# Side-chain preferences of a minibinder against an RsaL-like HTH protein

## The starting interface

The starting design is a 94-residue minibinder that rests its third and fourth helices against an RsaL-like helix-turn-helix (HTH) domain-containing protein from Pseudomonadota. The target sequence may represent a single domain of that protein. All structures and binding outcomes here are computed, and none comes from a measurement.

Target sequence: MSKLPAPGKKQPKPSLGNIKAVRLARGENQMQFWSRLGVTQSGGSRYEAGRGIPQPTGILAMLYLTGAIDDAALAKAKKAAKA

Starting design: GIFDYLLNPPRPLTKKELDELADLALKKLKEKGVKLSDEEKEEFSNIFKDVYDQNETIREQAKSEKDYEREKKKMLKNYEKSYPKYFKPLLMLA

This is the structural model for those sequences.
Amino acid sequence: MSKLPAPGKKQPKPSLGNIKAVRLARGENQMQFWSRLGVTQSGGSRYEAGRGIPQPTGILAMLYLTGAIDDAALAKAKKAAKA
Amino acid sequence: GIFDYLLNPPRPLTKKELDELADLALKKLKEKGVKLSDEEKEEFSNIFKDVYDQNETIREQAKSEKDYEREKKKMLKNYEKSYPKYFKPLLMLA
């Protein structure tokens, strides 16, 4: 069956200022979303509550949310960064 | 129970009401023998309230009651998988 986007409802444009709304619209909890970016649950919660997002984290989030990198590229980079 | 009320309140819950419901859920976890640090209590309270926000988003996006129920079930599975210490005891009581 077809995937059902929210009819008549605009998806939020990705930005760091509305990142919680972006996450909720994706149907992801904080662990699912933020761990992908190497951010802890508590760190992600604080960013969504208005604590400043460090510039490297914000750049990574925007690259991912705009589609410049995908899940496979991100997972590969995370594995390489652990070495 | 507390979890059913969270997902099906008679009207939208205020922040104060959500805080109070989270405190009741913490008491339930304690009664079940789940031991939480102060940091874990704060984490649980935030995640518990996040379930409310996610449920409201699903309800706004759903095209039918069947669609809502499917997405709600998927959401609850994801919270249980992501936070089993908190949600496994709470969901197993339902």
């Amino acid at each position: 069956m077809s995937k059902l986007p929210a009819p008549g409802k605009k998806q939020p444009k990705p930005s760091l200022g509305n990142i919680k709304a972006v996450r909720l619209a994706r149907g992801e909890n904080q662990m699912q979303f933020w761990s992908r970016l190497g951010v802890t649950q508590s760190g992600g919660s604080r960013y969504e509550a208005g604590r400043g997002i460090p510039q490297p984290t914000g750049i990574l989030a925007m690259l991912y949310l705009t589609g410049a990198i995908d899940d496979a590229a991100l997972a590969k980079a995370k594995k390489a960064a652990k070495a | 129970g507390i979890f059913d009320y969270l997902l099906n309140p008679p009207r939208p819950l205020t922040k104060k009401e959500l805080d109070e419901l989270a405190d009741l859920a913490l008491k339930k976890l304690k009664e079940k023998g789940v031991k939480l640090s102060d940091e874990e209590k704060e984490e649980f309270s935030n995640i518990f309230k996040d379930v409310y926000d996610q449920n409201e988003t699903i309800r706004e996006q759903a095209k039918s009651e069947k669609d809502y129920e499917r997405e709600k079930k998927k959401m609850l599975k994801n919270y249980e998988k992501s936070y089993p210490k908190y949600f496994k005891p709470l969901l197993m009581l339902a």

Along binder helix 3, Asp50, Asp53 and Glu60 form salt bridges with target Arg23, Lys20 and Lys9, respectively, although Asp50 also lies near the like charge of target Glu48. Binder Asp53, Gln54 and Thr57 gather around target Leu24, while binder Glu43 and Ile47 meet target Gln41. From helix 4 and the following loop, binder Asn78, Tyr79, Ser82 and Tyr83 surround target Asn29.

Each design introduces substitutions into the best design so far and is compared with it. Residues belong to the binder unless labelled as the target's.

## Helix 4 and its surroundings

The first design combines p.Gln61Val and p.Asn78Ser, and predicted binding is weaker. Val61 gives up the glancing contacts of Gln61 with target Pro7 and Ala25. Ser78 still hydrogen-bonds through its backbone to target Asn29, but the shorter residue no longer lies against target Gln32, and the pose shifts. Either substitution could be responsible, and neither is kept.

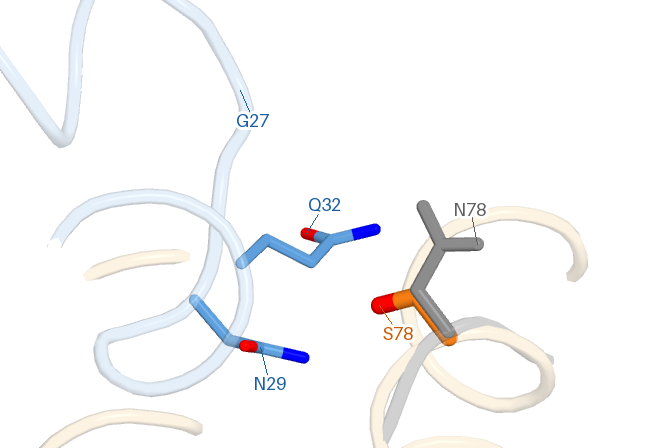
The p.Asn78Ser site, with the old side chain in gray, the new one in orange, and target Gly27, Asn29 and Gln32 in blue. Throughout, dashed lines are the polar contacts of just the one model drawn; the text goes by what most predictions agree on, which may be fewer bonds.

The substitution p.Glu71Arg is predicted to stabilize the complex and is carried forward. Neither side chain at this helix 4 position makes a lasting contact with the target, so contacts do not explain the gain. The charge reversal might act through longer-range electrostatics or through the binder's own fold.

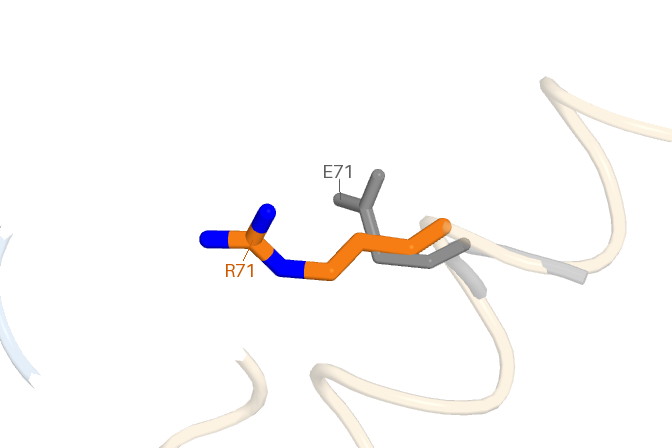
The p.Glu71Arg site, with no target residue near enough to draw.

Together, p.Tyr79Phe and p.Tyr83Asp are favored by the calculation. Phe79 preserves the aromatic contact with target Asn29. Asp83 only grazes target Asn29 and Met31, surrendering the tyrosine's packing and its hydrogen bonds to target Gln41 and the target Met31 backbone. The binder shifts, however: Glu42 gains a salt bridge with target Arg46, Asn46 and the Glu43 backbone hydrogen-bond to target Gln41, and Asp50 moves clear of target Glu48. Better seating of helix 3 may outweigh the local losses, though neither substitution can be credited alone. Both join Arg71 in the best design so far.

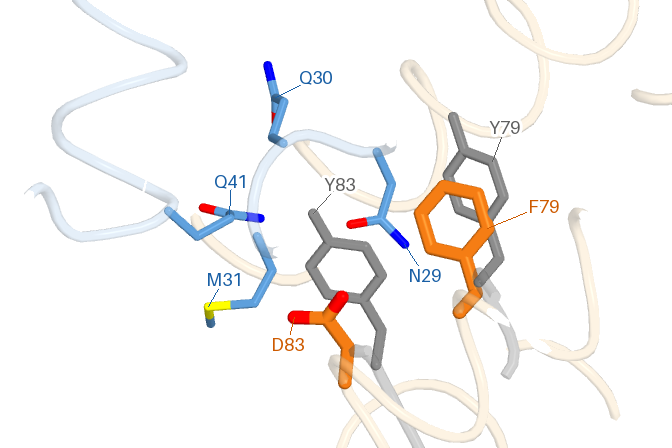
The p.Tyr79Phe and p.Tyr83Asp sites with target Asn29, Gln30, Met31 and Gln41.

## Around target Asn29 and Met31

With p.Gln54Asn, predicted binding is essentially unchanged. Gln54, in helix 3, touches target Leu24 and Asn29 and hydrogen-bonds to the backbone of target Glu28. Asparagine, one methylene shorter, retains only the leucine contact. A new contact between Asp50 and target Asn29 may partly compensate, but the substitution is not adopted.

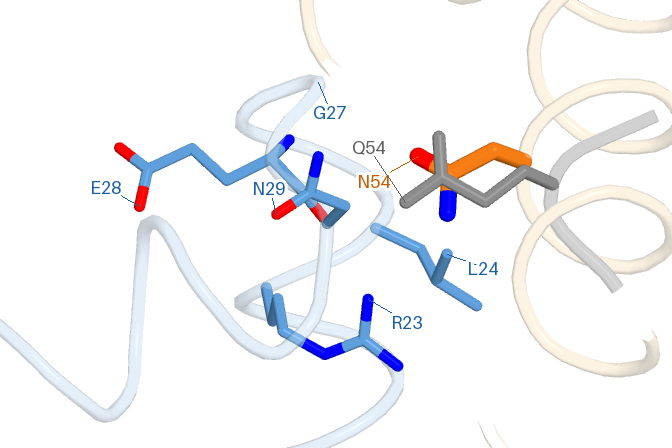
The p.Gln54Asn site with target Leu24, Glu28 and Asn29.

Pairing p.Gly1Ser with p.Gln54Asn is likewise neutral in the calculation. Position 1 has no persistent target contact as either glycine or serine, and Asn54 behaves as before. The N-terminal substitution therefore appears to add nothing, and the best design so far stands.

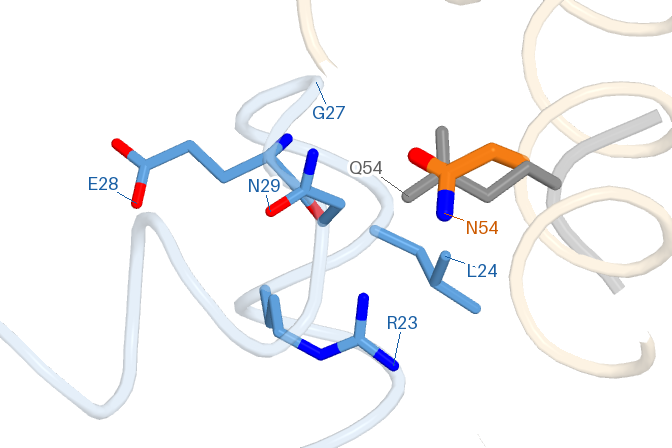
The p.Gln54Asn site in the paired design, with target Arg23, Leu24, Glu28 and Asn29.

The loop substitution p.Asp83Gln is predicted to destabilize the complex. Glutamine settles against target Met31 more fully than aspartate does, but helix 3 loses its hydrogen bonds to target Gln41 and the target Gln30 backbone, and Asp50 again approaches target Glu48. The added local packing seems to come at the expense of polar contacts elsewhere.

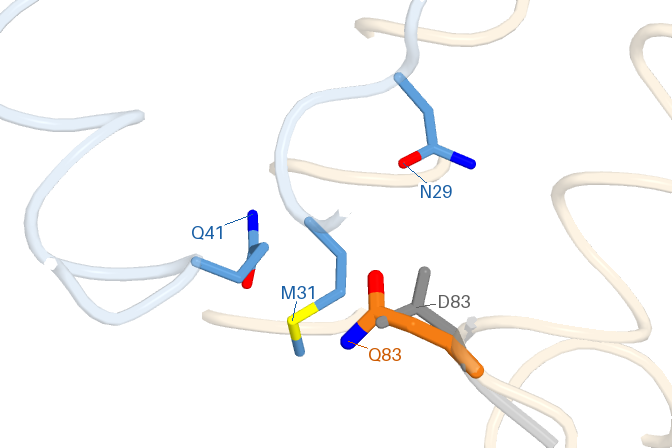
The p.Asp83Gln site with target Asn29, Met31 and Gln41.

## The acidic face of helix 3

Predicted binding is weaker for the design carrying p.Glu43Asp and p.Asp53Ser. Asp43 only brushes target Gln41 and Ser42, without the backbone hydrogen bond made by Glu43. Ser53 stays against target Leu24 but has no charge to pair with target Lys20. Both losses are plausible causes, and this design does not separate them.

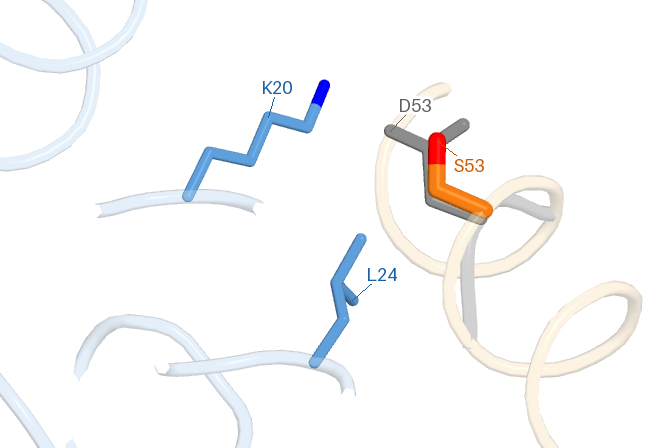
The p.Asp53Ser site with target Lys20 and Leu24.

The combination of p.Asp50Asn and p.Arg71Asp is strongly disfavored by the calculation. Asp50 pairs with target Arg23 and hydrogen-bonds to the backbone of target Gln30. Neutral Asn50 does neither, instead meeting target Gly27 and Gln32 in a different pose. Loss of the carboxylate is a likely factor, although returning position 71 to an acidic residue may also matter, even without a steady target contact.

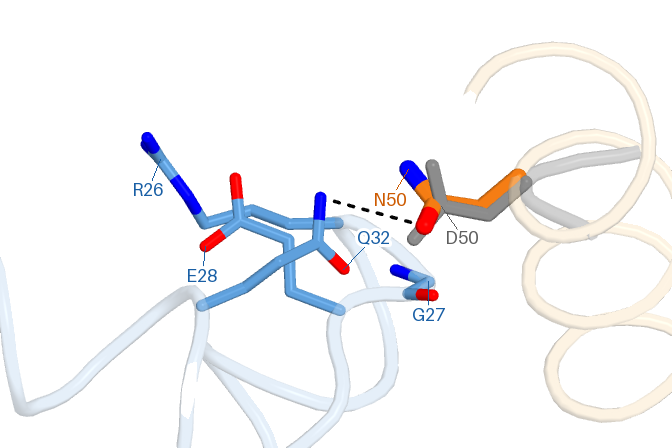
The p.Asp50Asn site with target Arg26, Gly27, Glu28 and Gln32, the old binder being superposed on the new pose.

The charge reversal p.Glu60Lys leaves predicted binding about the same and is not retained. Although Glu60 pairs with target Lys9 in the starting design, it has no stable partner on the target in the best design so far. Lysine finds none either, which probably accounts for the tolerance.

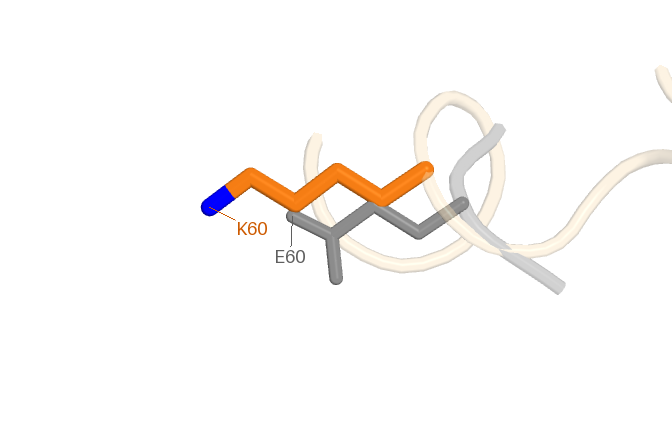
The p.Glu60Lys site, with no target residue within drawing range.

Introducing p.Asn46Asp with p.Asp53Ser makes predicted binding much weaker. Asp46 keeps the hydrogen bond to target Ser45 but loses that to target Gln41, perhaps because a carboxylate cannot donate a hydrogen bond as an amide can. Ser53 again lacks the salt bridge with target Lys20. Asp50 also loses its bond to the target Gln30 backbone, and Phe79 leaves target Asn29, suggesting that the pair disturbs both helices.

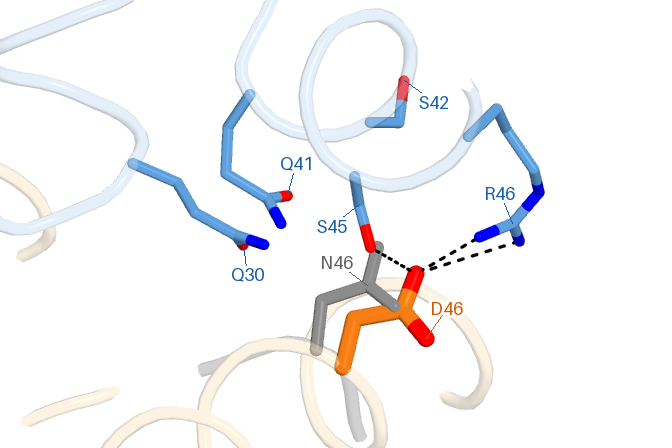
The p.Asn46Asp site with target Gln41, Ser45 and Arg46.

The substitutions p.Glu42Tyr and p.Asn46Ile are predicted to destabilize the complex markedly. Tyr42 makes only marginal contact with target Arg46, where glutamate forms a salt bridge. Ile46 still rests on target Ser45, but its hydrocarbon side chain cannot hydrogen-bond to that residue or to target Gln41. This polar patch appears poorly served by more hydrophobic partners, though the share of each substitution is unknown.

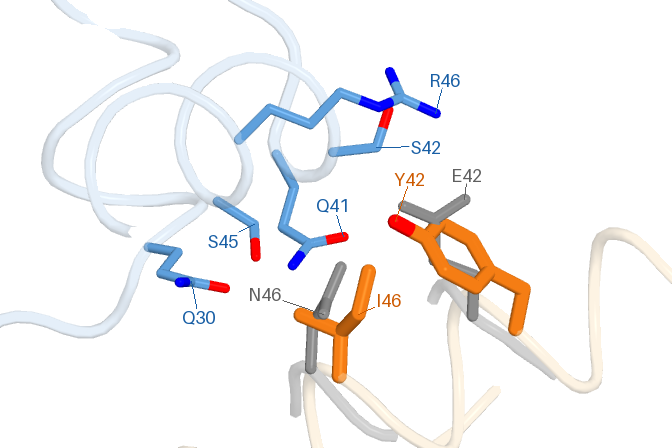
The p.Glu42Tyr and p.Asn46Ile sites with target Gln41, Ser45 and Arg46.

## Polar positions across helices 3 and 4

Predicted binding is far weaker with p.Ser82Lys. The small serine in helix 4 hydrogen-bonds to target Asn29 while touching target Met31. Lysine lies along target Met31 and Gln32 without that bond, and helix 3 loses its hydrogen bonds to target Gln41 and Gln30. The long, charged side chain probably both removes a useful hydroxyl and unsettles the neighboring helix.

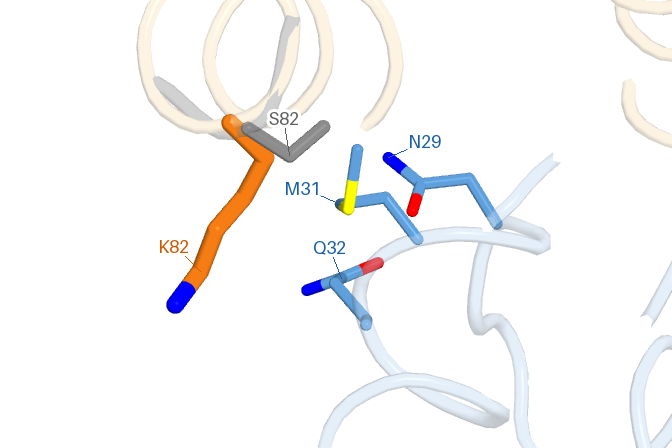
The p.Ser82Lys site with target Asn29, Met31 and Gln32.

The calculation strongly disfavors p.Asp53Met combined with p.Glu60Lys. Met53 contacts target Lys20 and Leu24 but cannot form the aspartate's salt bridge, while Lys60 remains without a target partner. Because p.Glu60Lys alone is neutral, the penalty most likely arises at position 53, where nonpolar packing seems a poor replacement for charge pairing.

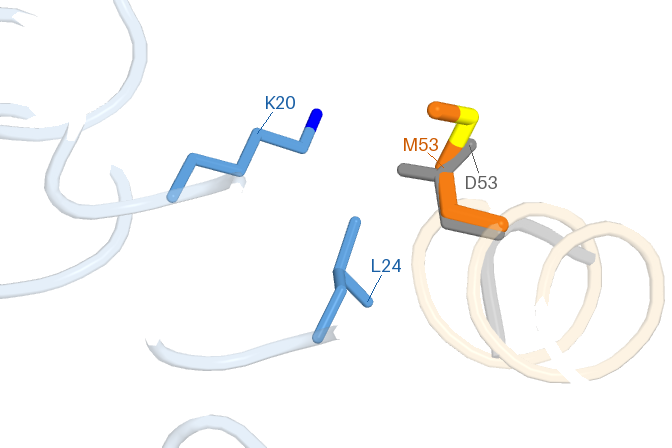
The p.Asp53Met site with target Lys20 and Leu24.

On its own, p.Asp50Leu greatly weakens predicted binding. Leucine is branched like aspartate but has no polar group to engage target Arg23 or the target Gln30 backbone. The binder can no longer be placed reliably, so no new contacts can be described. The result is consistent with an anchoring role for the carboxylate.

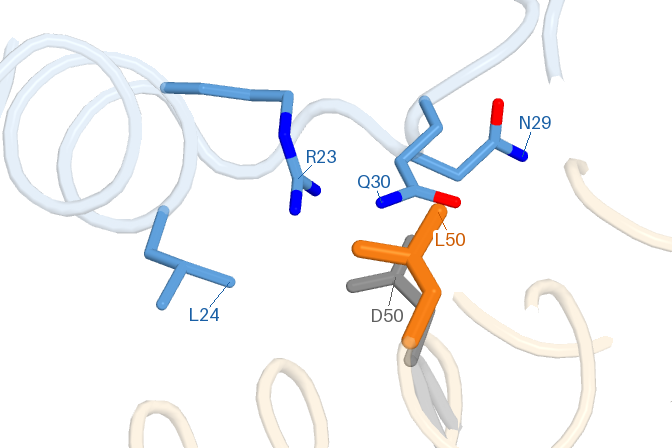
The p.Asp50Leu variant overlaid on the earlier pose, with target Arg23, Leu24, Asn29 and Gln30.

A design with p.Glu43Met and p.Asp53Asn is disfavored by the calculation. Met43 leans on target Gln41 and Ser42 in place of the earlier backbone hydrogen bond. Asn53 preserves the shape of aspartate and the contact with target Leu24, but not the salt bridge with target Lys20. This fits a preference for negative charge at position 53, although Met43 may contribute.

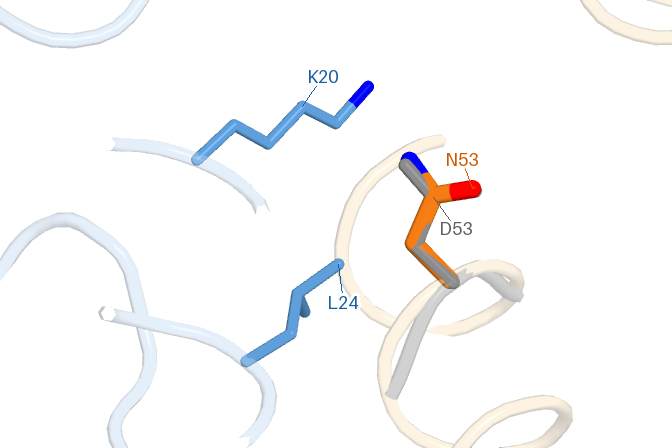
The p.Asp53Asn site with target Lys20 and Leu24.

Combining p.Ser82Ala and p.Asp83Lys is predicted to destabilize the complex substantially. Both new residues contact target Met31, but alanine lacks the hydroxyl that bonds to target Asn29, and the helix 3 hydrogen bonds to target Gln41 disappear. Earlier single substitutions at each position are also disfavored, so both may play a part.

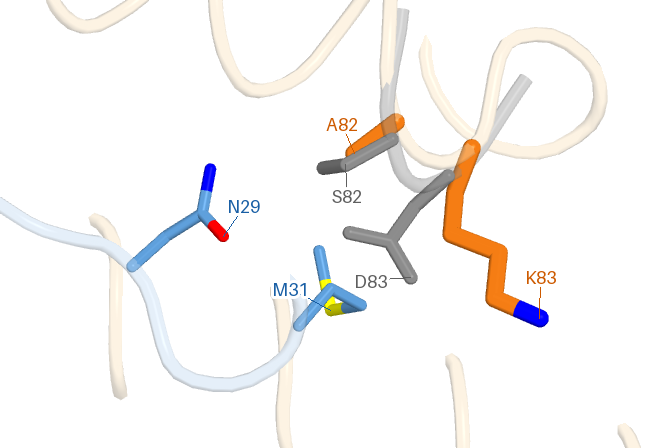
The p.Ser82Ala and p.Asp83Lys sites with target Asn29 and Met31.

With p.Asp50His, predicted binding is much weaker. Histidine can form hydrogen bonds, but it is bulkier than aspartate and offers no negative charge to target Arg23. As with leucine, no dependable pose emerges. Polarity alone thus appears insufficient at this position.

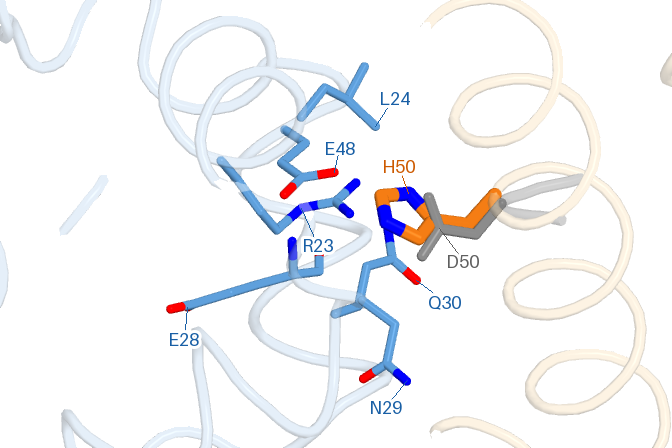
The p.Asp50His variant overlaid on the earlier pose, with target Arg23, Gln30 and Glu48 among the residues drawn.

The pair p.Gln54Met and p.Thr57Tyr makes little difference to predicted binding. Met54 runs along target Gly27, Glu28 and Asn29 without glutamine's hydrogen bond, and Tyr57 covers target Ala25 as well as Leu24. The broader packing may offset the hydrogen bonds lost here and at target Gln41. Neither substitution is carried forward.

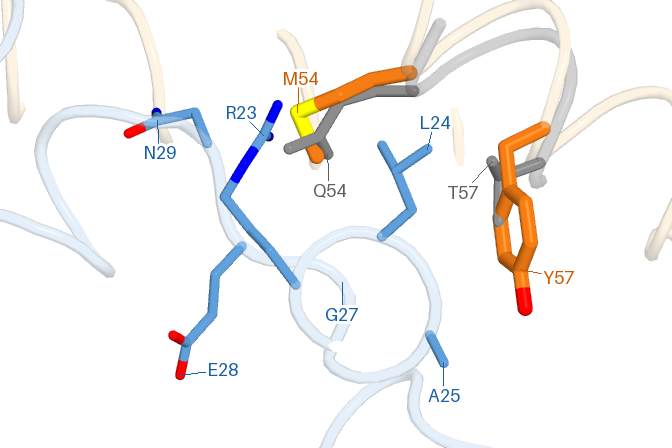
The p.Gln54Met and p.Thr57Tyr sites with target Leu24, Ala25, Gly27, Glu28 and Asn29.

Predicted binding is weaker when p.Glu42Ala accompanies p.Glu43Asp. Alanine removes the salt bridge with target Arg46, and Asp43 again only skims target Gln41 and Ser42. Neither position 43 nor Asn46 now hydrogen-bonds to target Gln41. The pair appears to loosen this end of helix 3, with the individual effects unresolved.

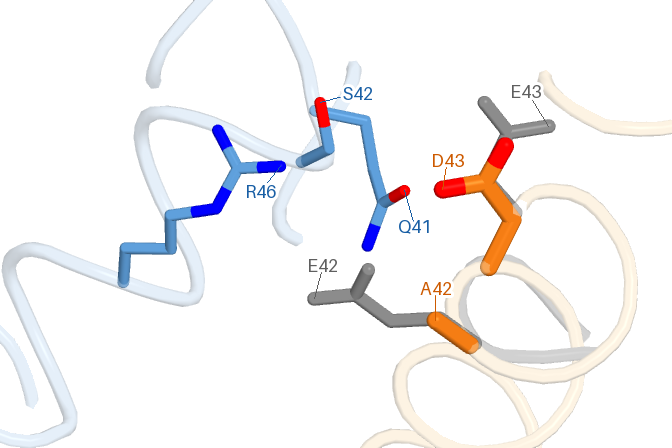
The p.Glu42Ala and p.Glu43Asp sites with target Gln41, Ser42 and Arg46.

## The interface as a whole

The best design overall carries p.Glu71Arg, p.Tyr79Phe and p.Tyr83Asp. Its predicted binding is much stronger than that of the starting design, and its interface is modelled with confidence.

Final design: GIFDYLLNPPRPLTKKELDELADLALKKLKEKGVKLSDEEKEEFSNIFKDVYDQNETIREQAKSEKDYERRKKKMLKNFEKSDPKYFKPLLMLA

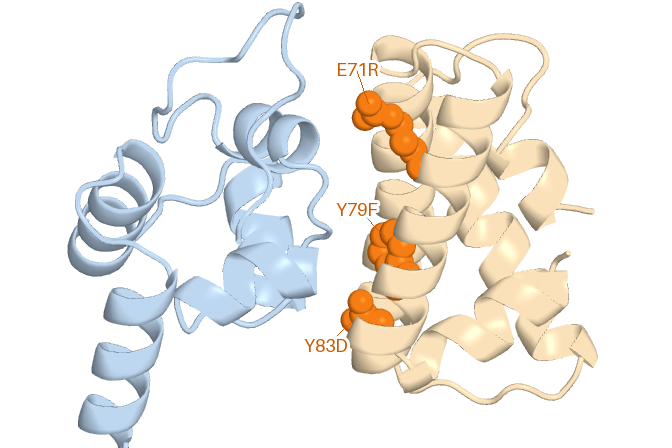
The whole final complex, with the target in pale blue, the binder in pale orange and side chains that differ from the start as orange spheres.

The predictions favor a binder whose helix 3 presents carboxylates to the target's basic residues: Glu42 to target Arg46, Asp50 to target Arg23 and Asp53 to target Lys20. The evidence is most direct for Asp50, followed by Asp53, whereas positions 42, 43 and 46 are varied only in combinations. Alongside these charges, compact hydrogen-bonding side chains are preferred, with Asn46 facing target Gln41 and Ser45, and Ser82 facing target Asn29. Asn78 and Phe79 supply packing on target Gln32 and Asn29. Positions 54 and 57, near target Leu24, tolerate the alternatives tried, and arginine is preferred to glutamate at position 71, outside the interface.

The calculations argue against removing the charges at positions 50 and 53, making positions 42 and 46 jointly hydrophobic, or replacing Ser82 or Asp83 with the longer side chains tried. Extra local packing is not enough in itself. The predictions favor a pose that keeps the helix 3 salt bridges intact and holds Asp50 against target Arg23 and Gln30, clear of target Glu48.